Researcher: How does a nanobody grip a stretch of strands and loops where aromatic and aliphatic side chains lie among amides and charges? The target is a putative Se/S carrier protein-like domain-containing protein from Clostridia.

Target sequence: MRADTYYMLSFESTHEAIAAQRRFKDRVPVCVMPTLRAVQAGCGISLRVEAQDAKKLKAAIPNGLEAGWRLFWVQGGAPVKIEAEDL

Starting nanobody: QVQLQESGGGLVQAGGSLRLSCAASGSVSKIKAMGWYRQAPGKQRELLASILKSGNSWYADSVKDRFTISRDNAKNTVYLQINSLKPEDTAVYYCNSVILGPGGRPVEYWGQGTQVTVSS

This is the structural model for those sequences.
Amino acid sequence: MRADTYYMLSFESTHEAIAAQRRFKDRVPVCVMPTLRAVQAGCGISLRVEAQDAKKLKAAIPNGLEAGWRLFWVQGGAPVKIEAEDL
Amino acid sequence: QVQLQESGGGLVQAGGSLRLSCAASGSVSKIKAMGWYRQAPGKQRELLASILKSGNSWYADSVKDRFTISRDNAKNTVYLQINSLKPEDTAVYYCNSVILGPGGRPVEYWGQGTQVTVSS
């Protein structure tokens, strides 16, 4: 059964979201999702990364998050802000 | 496999406080997150607070000014301090943990719950 926990990466602009999606192509499986309402972001779209792909995501951001990116652990619909080191 | 044991519930007057504890045993090194939920009769179980190994935490808006989650990593125990209690806080409080299981899939474990009853 698929768990209702995952990672969400939010952005300040749609341009940043699209650029991130392209950066992750063939490196990290990602899905576009609506940014969770509890998260204030400049962009209404975010990227979902399944929990089992955490290490692939970490490998794809070796220098950490870009400016304006925020990373969340989502549990029961609740976004907990985390840092790249928490992956 | 993780086992969770809650304690600290009971009967308390409105305005009072309780400290709930949740001791984890078993595969505790694999725990990614722990949290507290509650369920009142006839209502859906709701997430109140969550805490990661790092100490990063989250609170539901309904409780964030009255409840505090904390973690003692040496004891593998998570606490929920619940202050300024109101009759509407009456519920069974459940501890939850999330671990990464086979293939990195998240798996949830639950305690049996502890009753909190707030009298007016």

Modeller: It has to cover nonpolar surface without stranding polar groups. All structures and outcomes here are computed, not measured, with each effect reflecting a prediction of the interface. Numbering is sequential along each chain, with no antibody scheme. Swaps are always in the binder, and the baseline is the best design so far.

Researcher: Tell me whether K32E+N96Y affects predicted binding.

Modeller: It seems to: binding weakens sharply, with no reliable pose. In CDR1, K32 lies against target W73 and hydrogen-bonds to Y7 and the D86 backbone. In CDR3, N96 hydrogen-bonds to target Q75. Glutamate reverses a charge and tyrosine adds bulk, so either could be responsible.

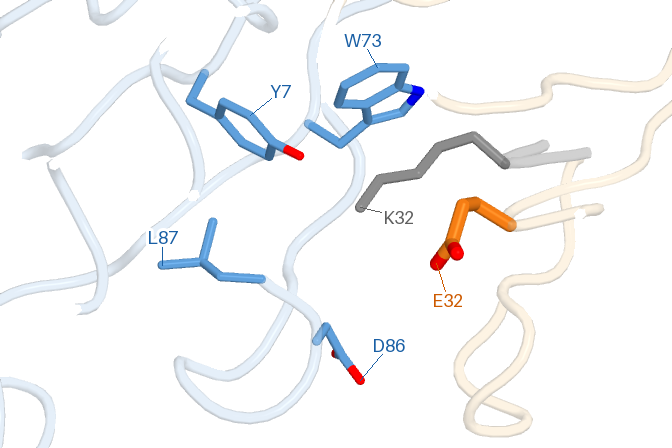
K32E near target Y7, W73 and D86, with the old side chain gray, the new one orange and target residues blue. In every panel, a dashed line is a polar contact in that particular model; the discussion ignores those that don't recur across predictions.

Researcher: Consider L52D+G103K. Does it raise, lower or preserve predicted binding?

Modeller: Lowers it greatly, and the model cannot settle on a pose. L52 in CDR2 rests on target W73, V80 and I82, while G103 in CDR3 only grazes Q52. A carboxylate on that greasy patch is the likelier problem, though the swaps aren't separated.

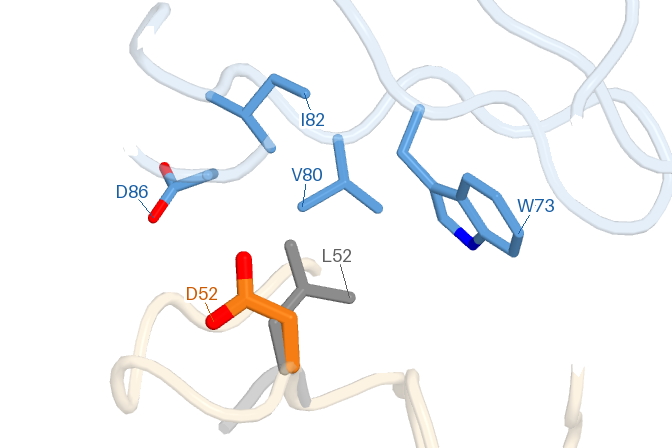
L52D laid onto the earlier pose, near target W73, V80 and I82.

Researcher: Rank L100F+G104A against the baseline.

Modeller: The baseline is predicted to bind more strongly, and the variant's placement is uncertain. Both positions are in CDR3, where L100 brushes target A51 and G104 makes a backbone-to-backbone hydrogen bond with Q52. Extra bulk at either might disturb the loop.

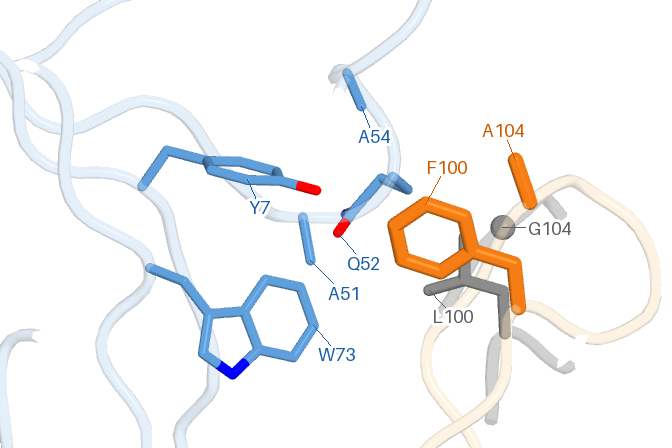
L100F+G104A near target A51, Q52 and W73.

Researcher: Does G104N make the association less stable?

Modeller: No, predicted stability is about the same. Asparagine keeps the backbone bond to target Q52 and adds packing against it, while binder V98 picks up target T5. So glycine isn't essential here, but the added contact brings no clear benefit and the baseline stays.

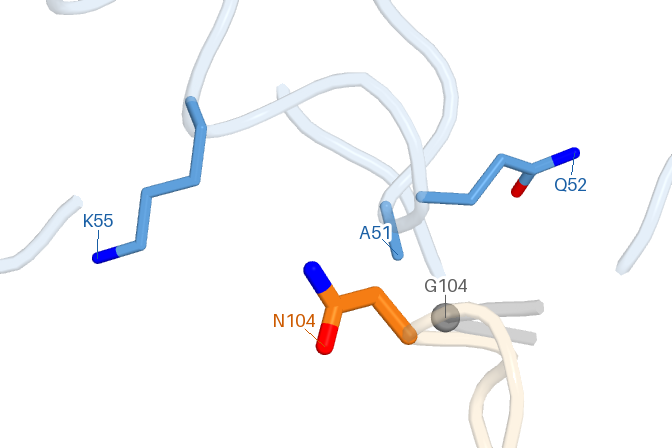
G104N near target A51, Q52 and K55.

Researcher: Tell me whether V98A+P106L affects binding.

Modeller: It seems to: predicted binding falls steeply, leaving no trustworthy pose. In CDR3, V98 sits against target W73 and Q75, and P106 against T5 and A51. Alanine covers less surface and leucine lacks proline's backbone restraint, so both losses could matter.

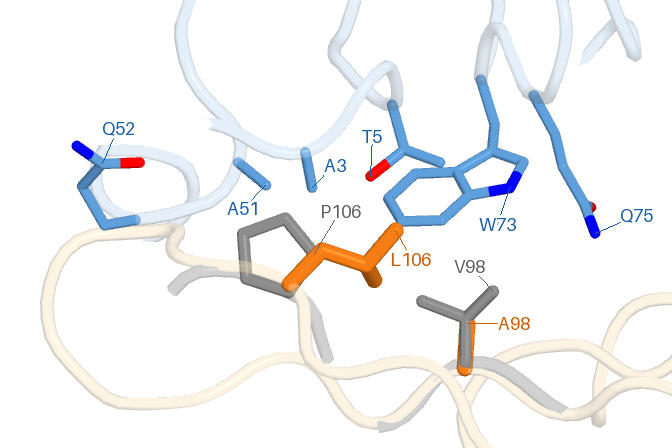
V98A+P106L laid onto the earlier pose, near target T5, A51, W73 and Q75.

Researcher: Consider W58D+R105Q. Which way does binding go?

Modeller: Far down in the prediction, with no dependable pose. W58 in CDR2 spreads over target A78, P79 and V80, whereas R105 in CDR3 hardly reaches Q52. I suspect the aspartate, which puts a small charged group in place of a broad nonpolar ring.

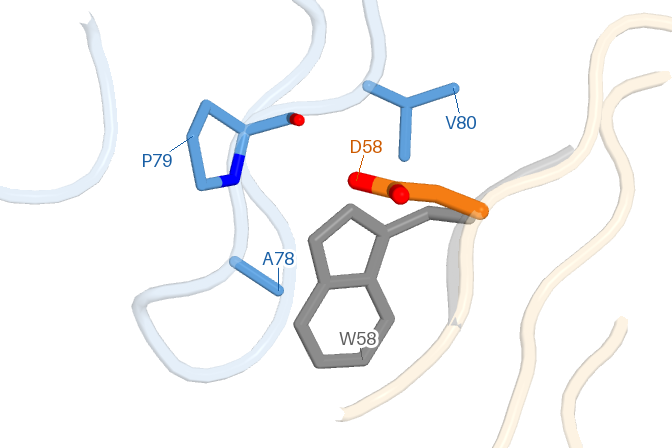
W58D laid onto the earlier pose, near target A78, P79 and V80.

Researcher: Rank S50M against the baseline.

Modeller: The variant appears stronger in the prediction and becomes the baseline. S50 in CDR2 hydrogen-bonds to target Q75. Methionine gives that up but packs against Q75, A78 and V80, and binder L100 gains contact with W73. Filling this space seems worth more than the hydroxyl's bond.

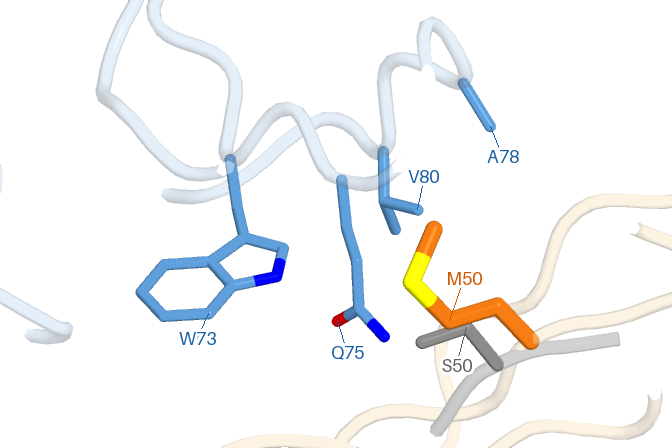
S50M near target Q75, A78 and V80.

Researcher: Does N96Y+G103S make the association less stable?

Modeller: Yes, it is predicted to be less stable. Y96 leans on target Q75 without asparagine's hydrogen bond, and binder E108 bonds to Q75 instead, apparently without making up the difference. S103 skims Q52 just as glycine does, which points tentatively to position 96.

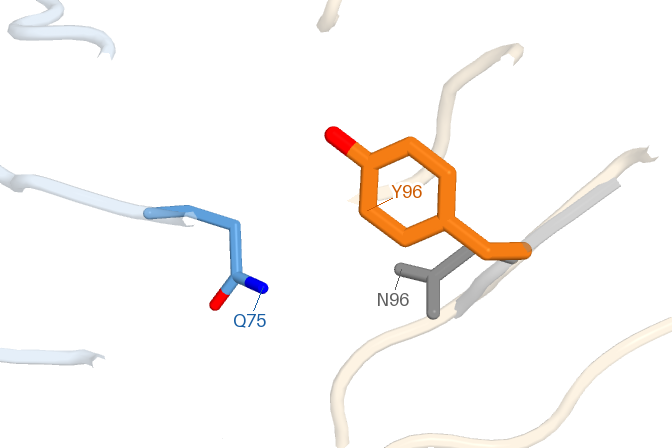
N96Y beside target Q75.

Researcher: Tell me whether N96L+V98L affects binding.

Modeller: It seems to: predicted binding is much weaker, and the pose is unresolved. Leucine's side chain cannot supply N96's hydrogen bond to target Q75, and it may be too long for V98's place against W73. More hydrophobic bulk is no general recipe.

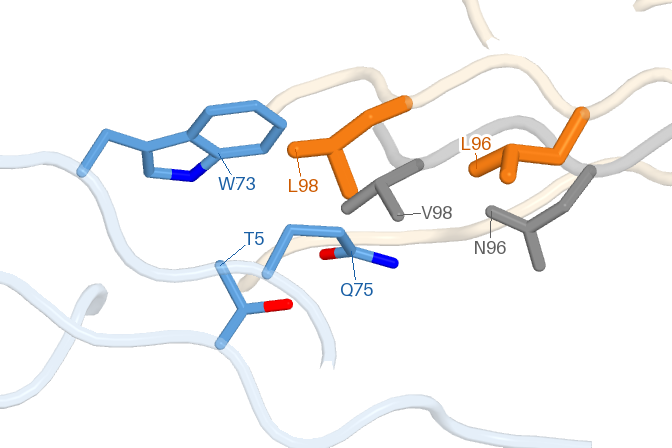
N96L+V98L near target T5, W73 and Q75.

Researcher: Consider A33Q+R105H. Does it raise, lower or preserve binding?

Modeller: Lowers it, as modelled. A33 in CDR1 packs against target W73, whereas glutamine hydrogen-bonds to W73 and presses on Q75. H105 bonds to target R2 and packs against Q52. Despite these additions, binder N96 loses its bond to Q75, perhaps because Q33 intrudes.

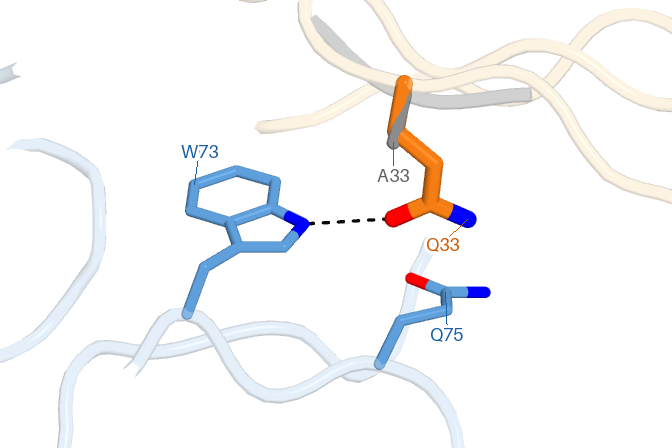
A33Q near target W73 and Q75.

Researcher: Rank W58L+V98N against the baseline.

Modeller: The baseline is predicted to bind far more strongly, and the variant finds no convincing pose. Leucine offers less surface than tryptophan to target A78 and P79, while asparagine puts a polar amide where valine meets W73. Either could undermine the fit.

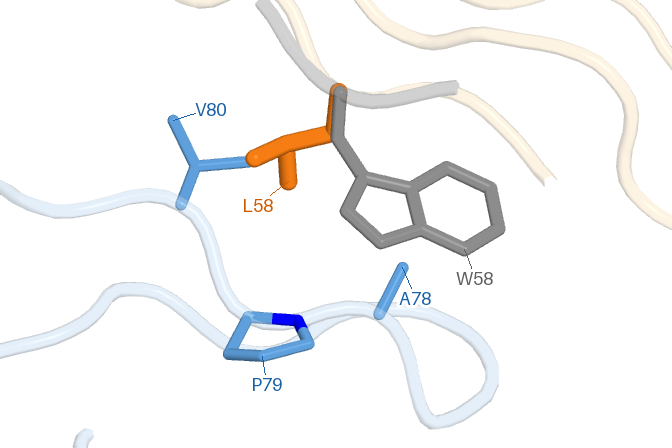
W58L laid onto the earlier pose, near target A78, P79 and V80.

Researcher: Does S57Y+G104N make the association less stable?

Modeller: No, computed stability is about the same, so the baseline holds. Y57 in CDR2 stays marginal to target V80, like serine, and N104 again adds packing to its backbone bond with Q52. Elsewhere, binder S54 gains target D86 and W58 gains V80, while M50 loses A78 and L100 loses W73.

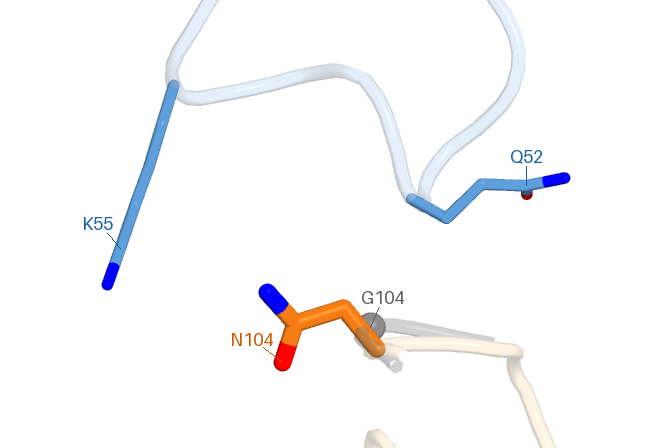
G104N near target Q52 and K55.

Researcher: Tell me whether K32W+M50I affects binding.

Modeller: It seems to: predicted binding improves, and both swaps enter the baseline. W32 trades lysine's bond to the target D86 backbone for packing across W73, I82 and D86. I50 keeps target Q75 and V80 but lets go of A78. Binder W58 gains V80, and G104 loses its backbone bond to Q52. Broader nonpolar coverage may explain the gain, but neither swap can be credited alone.

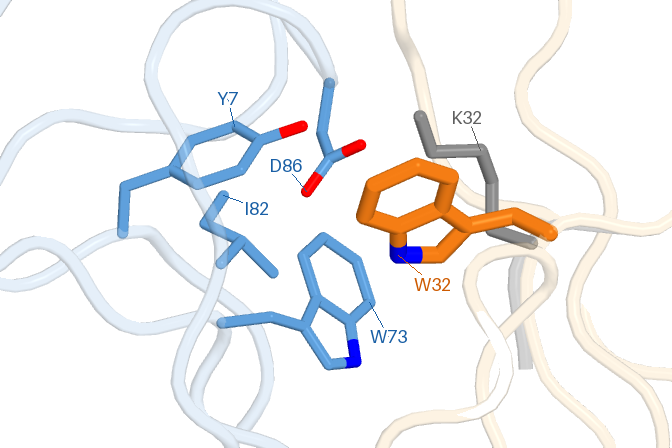
K32W near target W73, I82 and D86.

Researcher: Consider G104S. What happens to binding?

Modeller: It is preserved in the prediction, and the baseline is unchanged. Glycine now only brushes target A51 and Q52, and serine only brushes Q52. Binder W58 slips off target P79 without evident cost.

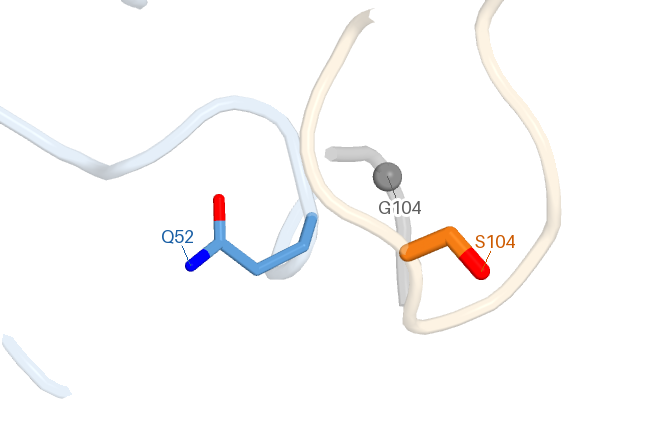
G104S beside target Q52, with the old binder laid onto the new pose.

Researcher: Rank W58D+L100M against the baseline.

Modeller: The baseline is far ahead in predicted binding, and the variant has no credible placement. L100 is only lightly in touch with target Y7 and W73, whereas W58 covers A78, P79 and V80. A second collapse involving W58D, with a different partner, strengthens the case against aspartate there.

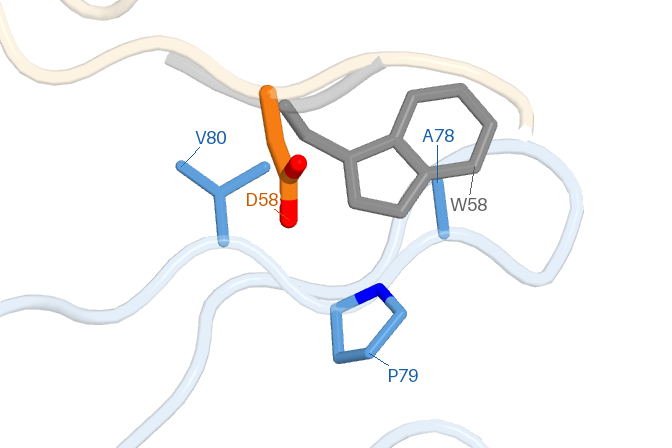
W58D laid onto the earlier pose, near target A78, P79 and V80.

Researcher: Does W58V+G103Y make the association less stable?

Modeller: Yes, much less stable by prediction, again without a settled pose. Valine is nonpolar but probably too small to span target A78, P79 and V80. Tyrosine replaces a glycine at the fringe of A51 and Q52 and could contribute, but losing W58 is the recurring feature.

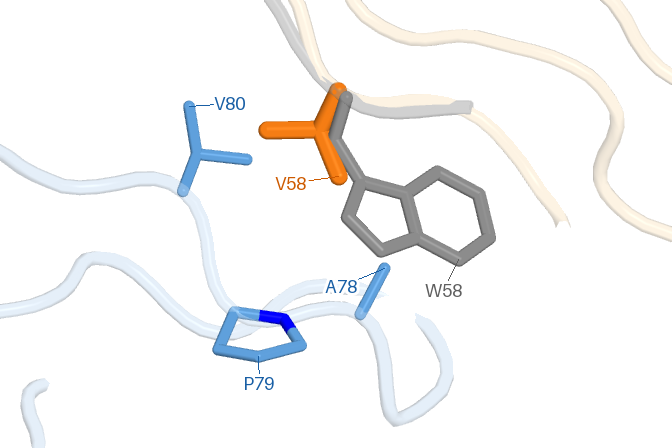
W58V laid onto the earlier pose, near target A78, P79 and V80.

Researcher: Tell me whether G35A+G104N affects binding.

Modeller: It seems to: predicted binding improves, making this the baseline. G35 in CDR1 has no consistent target contact, and alanine just reaches Q75. N104 packs against target Q52. G104N made little difference on earlier baselines, so A35 may help by filling space or steadying the backbone, but it isn't isolated and the contacts explain little.

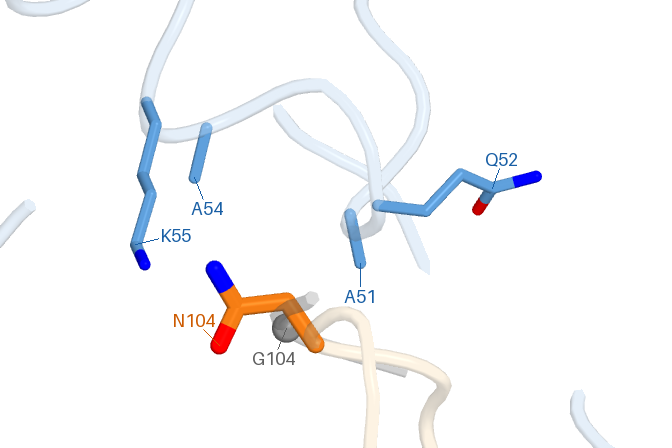
G104N near target A51, Q52 and K55.

Researcher: Consider G103L+R105H. Does it raise, lower or preserve binding?

Modeller: Preserves it, as modelled, so neither swap is kept. L103 remains at the margin of target Q52, and H105 packs against Q52 where arginine only grazes it. This edge seems tolerant of different side chains.

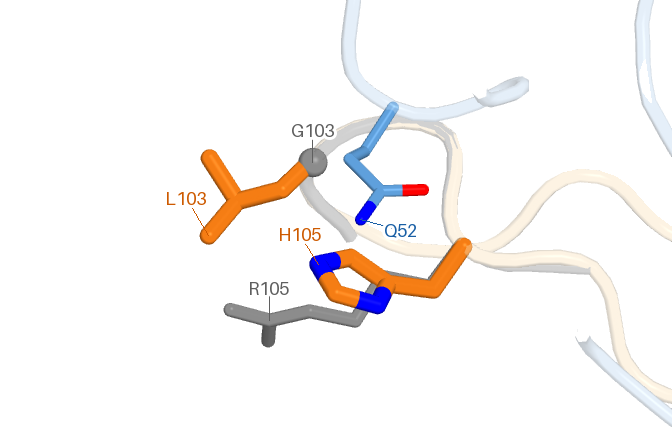
G103L+R105H beside target Q52.

Researcher: Rank N56R against the baseline.

Modeller: Neither leads; their predicted binding looks equivalent. N56 in CDR2 hydrogen-bonds to the target K81 backbone. Arginine instead lies along I82, E83 and D86 and forms a salt bridge with D86, while binder W58 loses target P79. The exchanges may cancel, and N56 stays.

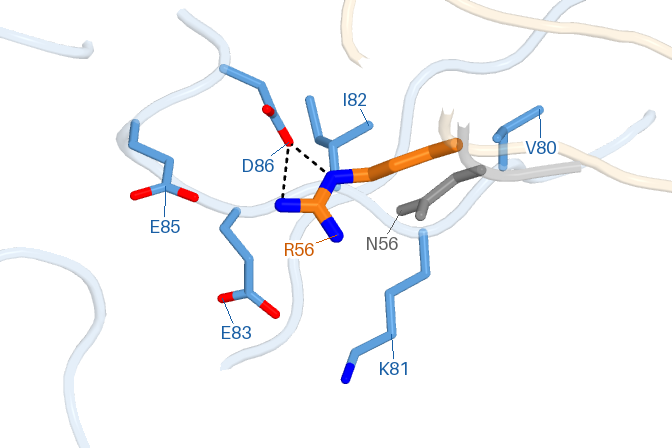
N56R near target K81, I82, E83 and D86.

Researcher: Which design comes out best overall?

Modeller: The one carrying K32W+G35A+S50I+G104N. Its predicted binding is far better than the start's, and its interface is modelled with confidence.

Its sequence: QVQLQESGGGLVQAGGSLRLSCAASGSVSKIWAMAWYRQAPGKQRELLAIILKSGNSWYADSVKDRFTISRDNAKNTVYLQINSLKPEDTAVYYCNSVILGPGNRPVEYWGQGTQVTVSS

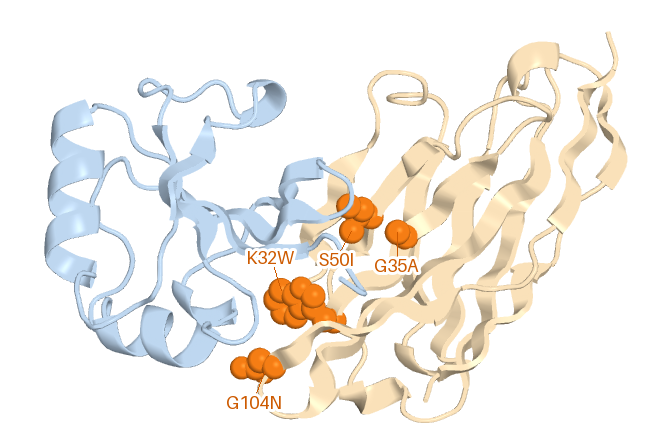
The whole final complex, with the target pale blue, the binder pale orange and side chains that differ from the start as orange spheres.

Researcher: So what does this target want from a binder?

Modeller: The predictions favor nonpolar coverage of the strand residues from W73 to V80. That means binder W32 against target W73 and D86, isoleucine or methionine at 50 against Q75 and V80, L52 over W73 and V80, compact V98 on W73, and the broad ring of W58 across A78, P79 and V80. Framework L47 adds contact with target G76, and P106 meets A51.

They also favor keeping N96's hydrogen bond to target Q75, with small alanines at 33 and 35. Binder 56 accepts asparagine or arginine, and 103 to 105 tolerate several side chains near target Q52, though extra contact there isn't a reliable gain.

Avoid acidic swaps at 32, 52 or 58, smaller replacements for W58, and changes that cost N96 its bond or disturb V98 and P106. Those warnings come from paired swaps, so the blame on any single position remains an inference.